The target was acylphosphatase from Deferribacter.

Target sequence: MYKRLHAVVFGKVQGVGYRAFIYDKALSLGLKGFVKNLPDGTVEIEAEGDEIYLFQLLDKAKKGTPLTNVTNVDFKIYDDLKGYTTFKIAY

Starting minibinder sequence: SEEELKRNLKRIKELKKEAKKVKDEVKEILIAIGAPKSLRKLKKLFKLVMRMAKVFPPKQAVKLLEQFVKYLKHLRKKYQKRLDRGETGDGQ

Predicted starting complex, target first:
Amino acid sequence: MYKRLHAVVFGKVQGVGYRAFIYDKALSLGLKGFVKNLPDGTVEIEAEGDEIYLFQLLDKAKKGTPLTNVTNVDFKIYDDLKGYTTFKIAY
Amino acid sequence: SEEELKRNLKRIKELKKEAKKVKDEVKEILIAIGAPKSLRKLKKLFKLVMRMAKVFPPKQAVKLLEQFVKYLKHLRKKYQKRLDRGETGDGQ
Repeated sequence: MYKRLHAVVFGKVQGVGYRAFIYDKALSLGLKGFVKNLPDGTVEIEAEGDEIYLFQLLDKAKKGTPLTNVTNVDFKIYDDLKGYTTFKIAY
Repeated sequence: SEEELKRNLKRIKELKKEAKKVKDEVKEILIAIGAPKSLRKLKKLFKLVMRMAKVFPPKQAVKLLEQFVKYLKHLRKKYQKRLDRGETGDGQ
């Protein structure tokens, strides 16, 4: 099923390469959307694609990298699509 | 709170049981259709979600498992329709 994932990632996740990590994983999964630093120190992810790959992106988002420390991922999966055609690091 | 944690842990156990039940039903349908690629994907996804449920905080693990059970029920309906129509193989 083609769905939209929205997630906010908490922890040591800004200034440590986390957005680039998410960007790479989203591209490899064929997902469209964005990853963005928020002013409160969290990272916002929005990704559209087959729900099987959204579960896989969630797994990567929670794991992070050795340079990161993800404490929580607050997420929801939506049926409505915004129609992204690329995946970008947003600013 | 300790009560919320206990509720979430109990709910996780219930959802894991339901996910296993529905996954096994989907597996049987996929075997009847003769869809080995889809069966392998189902097995891999089930393992992935079970591992995630161990590492997410209990409240988020509940949300994850609830979404996964919904997904599995959707797959069951989809593949049951294919089986009822006599469709076979991994192509759809």

Each reported effect rests on a predicted interface, so structures and outcomes alike were computed rather than measured.

## Step 1: Leu48 and Lys63

The binder received two changes, Leu48 to Tyr in helix 2 and Lys63 to Arg in helix 3. Leu48 lay against target Gln56 and Asp59, while Lys63 formed a salt bridge with target Asp74 and a hydrogen bond to the backbone of target Phe75.

The variant was predicted to bind far worse than the starting design, which was kept. It could not be placed reliably on the target, and neither change could be singled out.

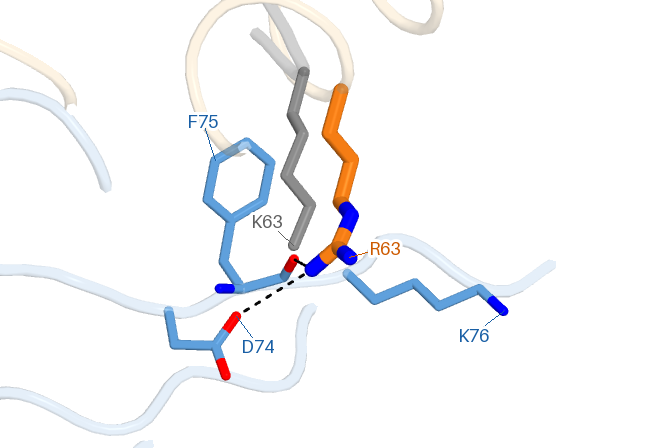
Binder Lys63 to Arg, with the old side chain gray, the new one orange, and target Asp74, Phe75 and Lys76 blue. Here and below, any dashes link polar atoms that lie close in one sampled model; a bond that most other predictions lack is treated as absent in the text.

## Step 2: Met52 and Phe56

Binder Met52 was changed to Lys and Phe56 to Tyr. The methionine, in helix 2, touched target Phe55, Leu58 and Asp59; the phenylalanine, in the following loop, touched target Lys62 and Phe75.

The computed effect was strongly unfavorable, and the pair was dropped. No dependable complex emerged. Burying a charge beside hydrophobic residues may have been costly, although the tyrosine hydroxyl could also have contributed.

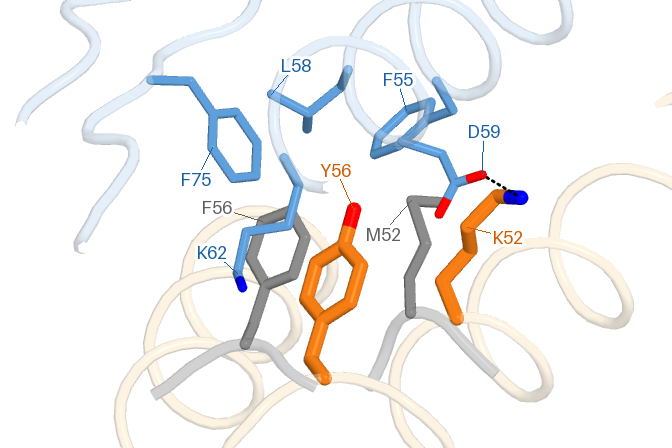
Binder Met52 to Lys and Phe56 to Tyr, with target Phe55, Leu58, Asp59, Lys62 and Phe75.

## Step 3: Phe56 and Gln67

Binder Phe56 to Met was combined with Gln67 to Arg. Phe56 rested on target Lys62 and Phe75, while Gln67, in helix 3, hydrogen-bonded to target Glu51 and touched target Phe55 and Ile77.

In the prediction, the pair appeared highly detrimental to binding and was discarded. The binding geometry was uncertain; losing an aromatic ring and adding a long, charged side chain were both plausible causes.

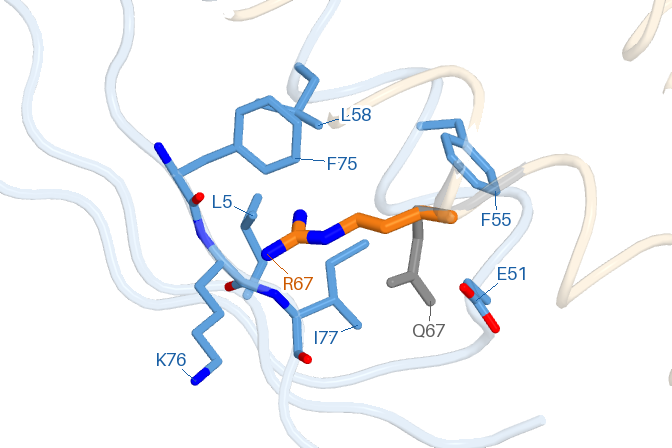
Binder Gln67 to Arg, overlaid on the earlier design's pose, with target residues including Glu51, Phe55 and Ile77.

## Step 4: Leu48 and Lys63

Binder Leu48, beside target Gln56 and Asp59, was changed to Tyr, and binder Lys63, the partner of target Asp74 and Phe75, to Trp.

As modelled, the combination probably impaired binding severely, so the starting design stood. No clear arrangement was found. Steps 1 and 4 shared the tyrosine, which cast suspicion on it without isolating it.

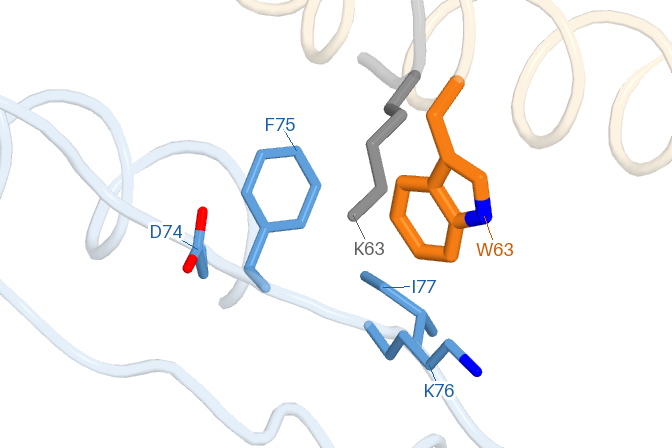
Binder Lys63 to Trp, with target Asp74, Phe75, Lys76 and Ile77.

## Step 5: Lys63

Binder Lys63 alone was changed to Gln, replacing the side chain that reached target Asp74 and the Phe75 backbone.

The mutant was classed as roughly neutral for predicted affinity and was not adopted. Gln63 only grazed target Phe75. Since both polar interactions vanished at little cost, they probably contributed little, as is common where water competes for charged groups.

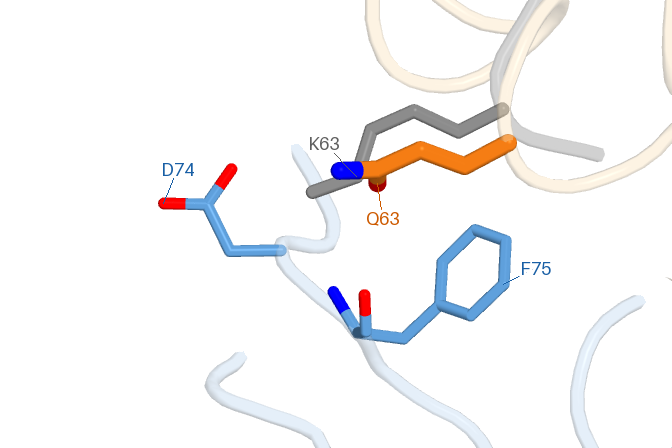
Binder Lys63 to Gln, with target Asp74 and Phe75.

## Step 6: Met52

Binder Met52 to Ala shortened the side chain lying across target Phe55, Leu58 and Asp59.

The change was expected to weaken binding greatly and was rejected. The binder no longer had a well-defined position. A methyl group presumably could not cover the surface that methionine had reached.

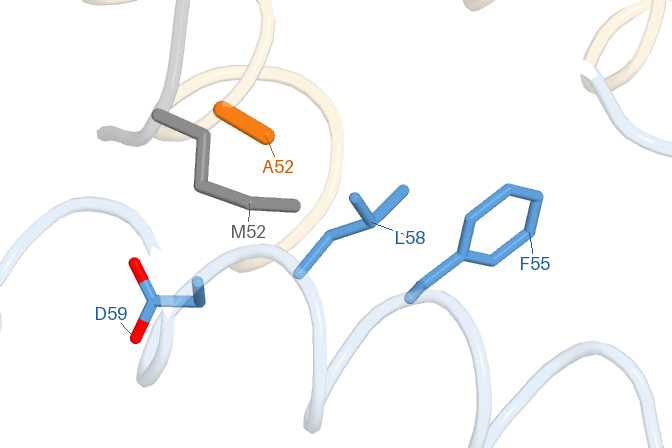
Binder Met52 to Ala, with target Phe55, Leu58 and Asp59.

## Step 7: Leu45 and Gln67

Binder Leu45 was changed to Ala and Gln67 to Met. Leu45, in helix 2, touched target Ile52 and Phe55; Gln67 hydrogen-bonded to target Glu51 and met target Phe55 and Ile77.

This variant was predicted to bind worse and was set aside. Ala45 retained only target Ile52, and Met67 lay against target Phe75 and Ile77. Binder Leu48 gained contact with target Phe55, and binder Gln60 a hydrogen bond to target Asn72, but the salt bridge to target Asp74 disappeared. Losing the Glu51 hydrogen bond, along with Phe55 packing at both changed positions, may have outweighed the gains.

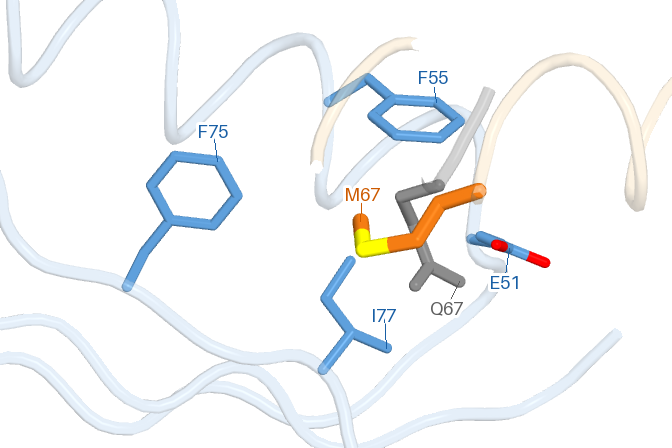
Binder Gln67 to Met, with target Glu51, Phe55, Phe75 and Ile77.

## Step 8: Gln67 and His74

Binder helix 3 received Gln67 to Lys and His74 to Gln. Gln67 contacted target Glu51, Phe55 and Ile77, and His74 leaned on target Met1.

The modelled effect on binding was very unfavorable, and the pair was not kept. No trustworthy contacts could be read. Although lysine might pair with Glu51, its charge may have been poorly accommodated beside Phe55 and Ile77; this step alone could not separate the two changes.

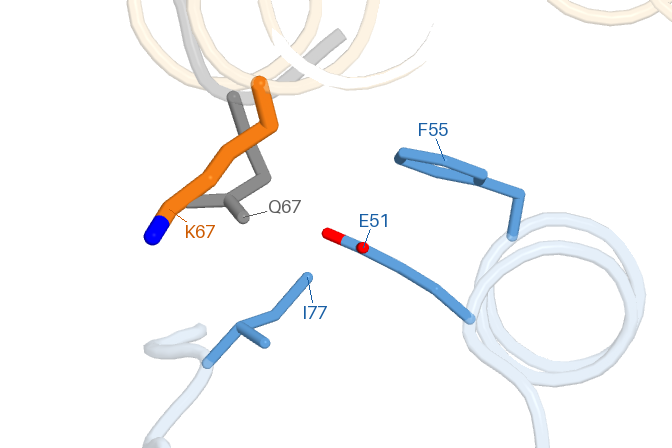
Binder Gln67 to Lys, with target Glu51, Phe55 and Ile77.

## Step 9: Leu48 and Met52

Binder Leu48 to Trp and Met52 to Lys altered adjacent turns of helix 2, which together covered target Phe55, Gln56, Leu58 and Asp59.

The pair appeared severely detrimental to predicted binding and was dropped. The complex was left poorly defined. Added bulk, a buried charge or both could have disturbed the fit between the binder and target helices.

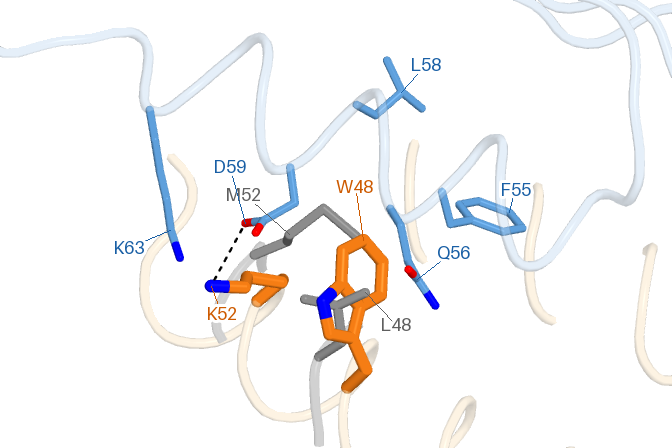
Binder Leu48 to Trp and Met52 to Lys, with target residues including Phe55, Gln56, Leu58 and Asp59.

## Step 10: Phe56 and Leu64

Binder Phe56 was changed to Asn and Leu64, in helix 3, to Met. Both touched target Phe75; Phe56 also met target Lys62, and Leu64 target Phe55.

By computation, these changes probably impaired binding greatly, and neither was retained. No convincing binding mode remained. A small polar asparagine seemed a poor substitute for a phenyl ring, but the more flexible methionine might also have loosened the packing.

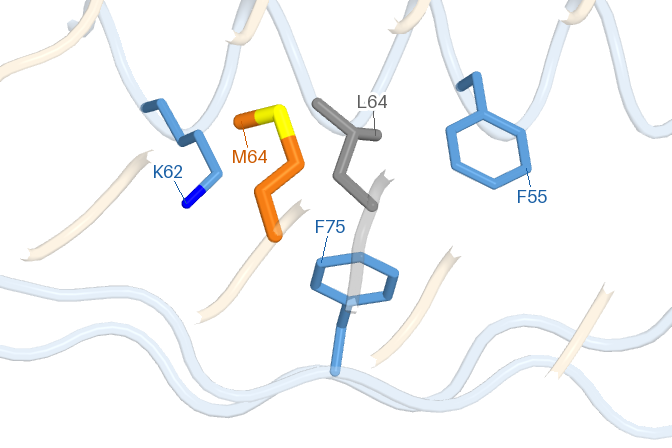
Binder Leu64 to Met, with target Phe55, Lys62 and Phe75.

## Step 11: Leu48

Binder Leu48 to Tyr was next made alone, at the position facing target Gln56 and Asp59.

The prediction classed this mutant as strongly affinity-reducing, and the starting design remained the best design so far. The variant had no reliable placement. Tyrosine alone was thus enough for a loss like those in steps 1 and 4, perhaps because its long, rigid ring did not fit against the target helix.

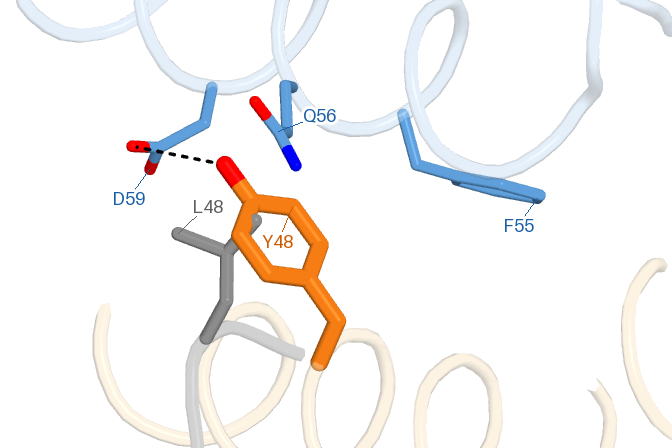
Binder Leu48 to Tyr, with target Phe55, Gln56 and Asp59.

## Step 12: Leu45 and Tyr71

Binder Leu45 to Lys was paired with Tyr71 to Phe. Leu45 covered target Ile52 and Phe55, and Tyr71, in helix 3, lay against target Glu51 and Phe55.

The pair was expected to weaken binding sharply and was discarded. Its contacts could not be assigned. A charge near the hydrophobic patch, or removal of the hydroxyl from the ring beside Glu51, could have been responsible.

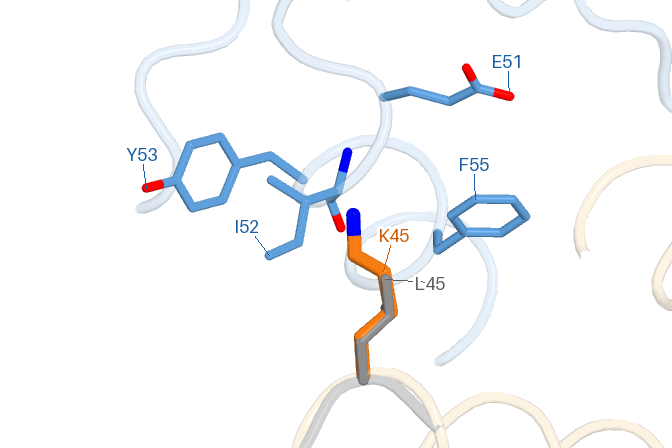
Binder Leu45 to Lys, overlaid on the earlier design's pose, with target Glu51, Ile52, Tyr53 and Phe55.

## Step 13: His74

Binder His74, which rested on target Met1, was changed to Gln by itself.

The variant was predicted to bind better and became the best design so far. Gln74 lightly brushed target Met1, Lys3 and Glu51. Binder Lys70 approached the similarly charged target Lys3, and binder Met52 lost contact with target Phe55, so the contacts did not explain the gain. The result did point to Gln67 to Lys as the likely source of the loss in step 8.

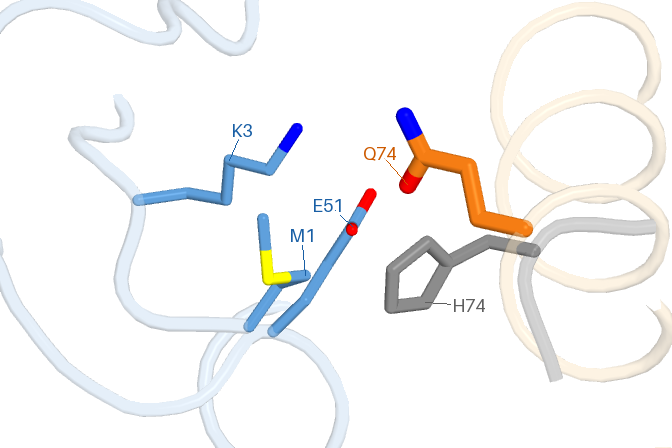
Binder His74 to Gln, with target Met1, Lys3 and Glu51.

## Step 14: Phe68 and Tyr71

With Gln74 carried forward, binder Phe68 was changed to Asp and Tyr71 to Asn. Both helix 3 rings touched target Phe55, and Tyr71 also met target Glu51.

The calculated effect was heavily unfavorable for binding, and both changes were rejected. The binder's position became uncertain. Short polar groups probably deprived Phe55 of hydrophobic cover, and the aspartate may also have repelled Glu51.

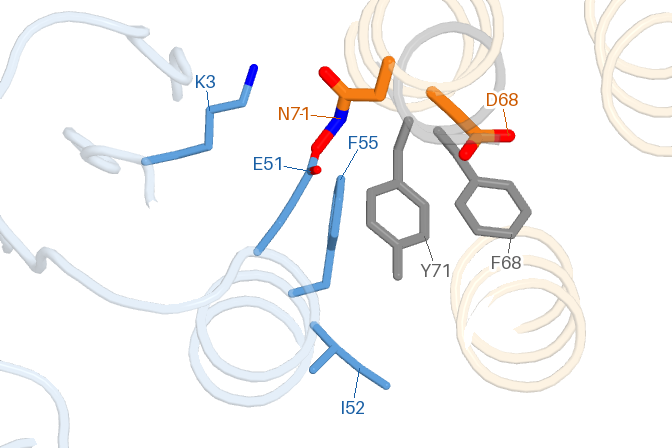
Binder Phe68 to Asp and Tyr71 to Asn, with target Lys3, Glu51, Ile52 and Phe55.

## Step 15: Leu48 and Val49

Binder helix 2 received Leu48 to Phe and Val49 to Asn. Leu48 adjoined target Gln56 and Asp59, while Val49 touched target Phe55.

The changes appeared very detrimental to modelled binding and were not kept. No credible complex was obtained. Phenylalanine may have crowded the interface as tyrosine seemed to, while asparagine replaced a nonpolar neighbor of Phe55 with a polar one.

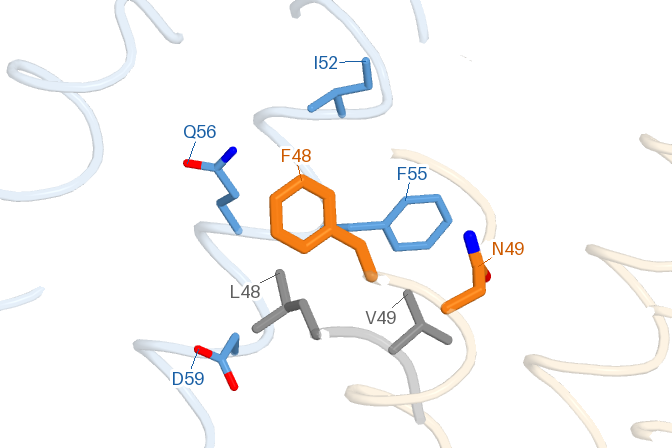
Binder Leu48 to Phe and Val49 to Asn, with target Ile52, Phe55, Gln56 and Asp59.

## Step 16: Met52

Binder Met52, which in the best design so far touched target Leu58 and Asp59, was changed to Tyr.

According to the prediction, this probably impaired binding severely, and methionine was retained. The new contacts were unresolved. Taken with the alanine result, this suggested that the site needed both reach and flexibility, which methionine's unbranched chain supplied.

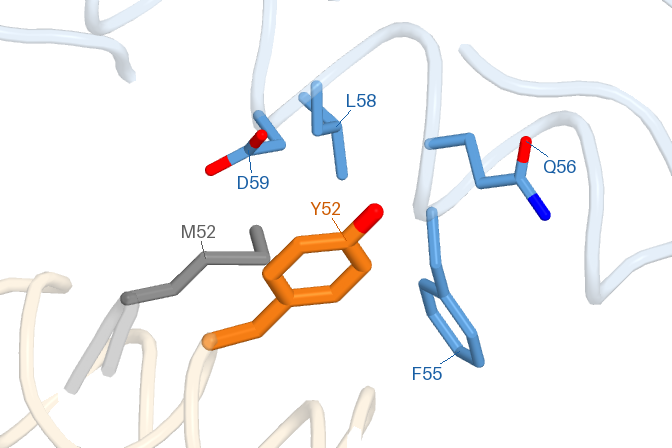
Binder Met52 to Tyr, with target Phe55, Gln56, Leu58 and Asp59.

## Step 17: Phe56 and Leu64

Binder Phe56 to Ala was combined with Leu64 to Ile. The former residue contacted target Lys62 and Phe75, the latter target Phe55 and Phe75.

The mutant was classed as greatly reducing computed affinity and was dropped. It lacked a dependable orientation on the target. All four variants replacing Phe56 had fared badly, suggesting that its ring mattered, although each carried a second change; here, isoleucine's different branching could also have hurt.

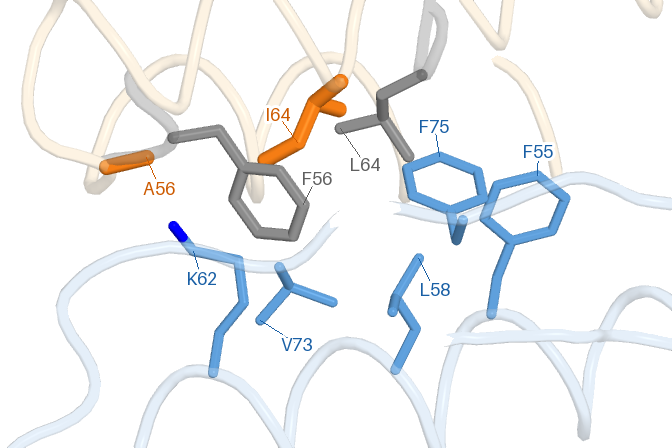
Binder Phe56 to Ala and Leu64 to Ile, with target Phe55, Leu58, Lys62, Val73 and Phe75.

## Step 18: Val55 and Thr88

Binder Val55 was changed to Thr and Thr88 to Ser. Val55, in helix 2, only skimmed target Lys62, and Thr88, in a loop, had no consistent target contact.

The pair was expected to improve binding, and both changes joined Gln74 in the best design so far. Thr55 still just reached Lys62, and Ser88 made no lasting contact. The contacts offered no explanation, and neither change could be credited alone.

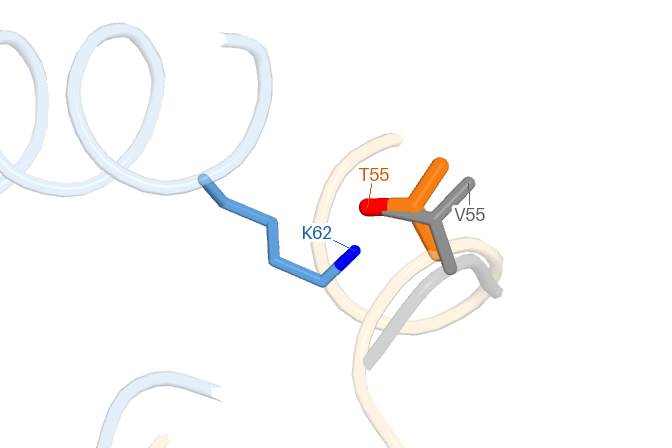
Binder Val55 to Thr, with target Lys62.

## Step 19: Leu45 and Pro57

Binder Leu45 to Ala was combined with Pro57 to Lys. Leu45 lay on target Ile52 and Phe55, while Pro57, in the loop after helix 2, made glancing contact with target Lys62, Thr71 and Asn72.

The variant was predicted to bind better, and both changes were kept. Lys57 settled against target Asn72, Ala45 retained target Ile52, and binder Leu48 and Met52 both gained contact with target Phe55. A smaller residue at 45 or a loop freed of proline may have let helix 2 sit more snugly. Because Ala45 also occurred in the poorer variant of step 7, it could not be called beneficial in itself.

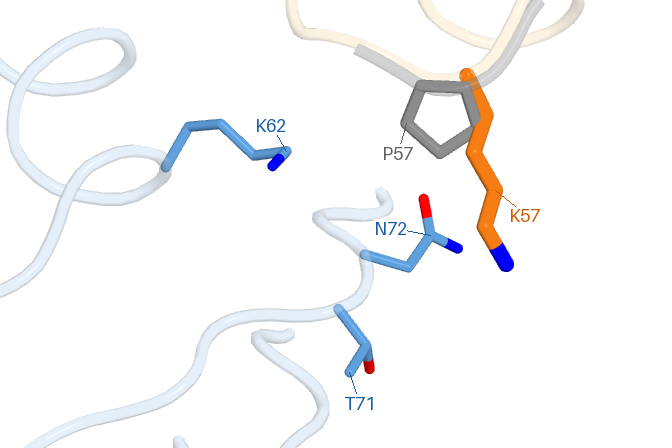
Binder Pro57 to Lys, with target Lys62, Thr71 and Asn72.

## The resulting design

The best design overall came from step 19 and carried Leu45 to Ala, Val55 to Thr, Pro57 to Lys, His74 to Gln and Thr88 to Ser. It was predicted to bind far better than the starting design, with a confidently modelled interface.

Final sequence: SEEELKRNLKRIKELKKEAKKVKDEVKEILIAIGAPKSLRKLKKAFKLVMRMAKTFKPKQAVKLLEQFVKYLKQLRKKYQKRLDRGESGDGQ

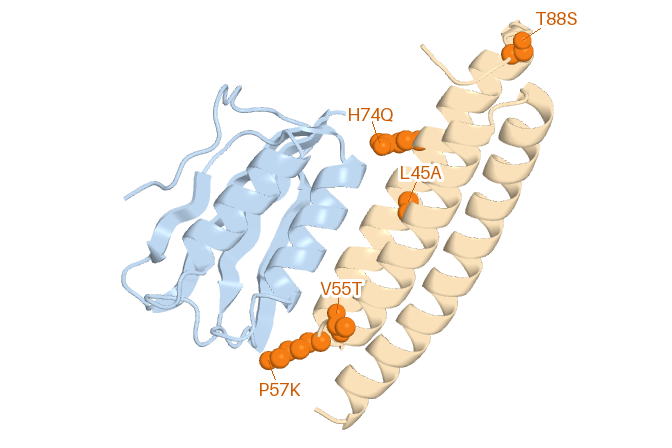
The final complex, with the target pale blue, the binder pale orange and the side chains that differ from the start as orange spheres.

## What the predictions favored

The predictions favored hydrophobic cover over target Phe55, Leu58 and Phe75. Binder Leu48, Val49, Met52, Leu64, Phe68 and Tyr71 surrounded Phe55, while binder Phe56 reached target Leu58, Lys62 and Phe75. Single changes gave the firmest evidence, favoring leucine over tyrosine at binder position 48 and flexible methionine over alanine or tyrosine at 52. Paired changes supported, less directly, aromatic rings at 56, 68 and 71, aliphatic groups at 49 and 64, and a neutral glutamine at 67 to hydrogen-bond with target Glu51.

The margins allowed more freedom. Glutamine was favored over histidine at binder position 74, the salt bridge from Lys63 seemed dispensable, and Thr55 with Ser88 and Ala45 with Lys57 were favored as pairs. The predictions argued for preserving the center while varying its edges, and for avoiding bulky rings at 48 and 52, a truncated side chain at 52, positive charge at 67, and charged or small polar replacements for the hydrophobic residues around target Phe55.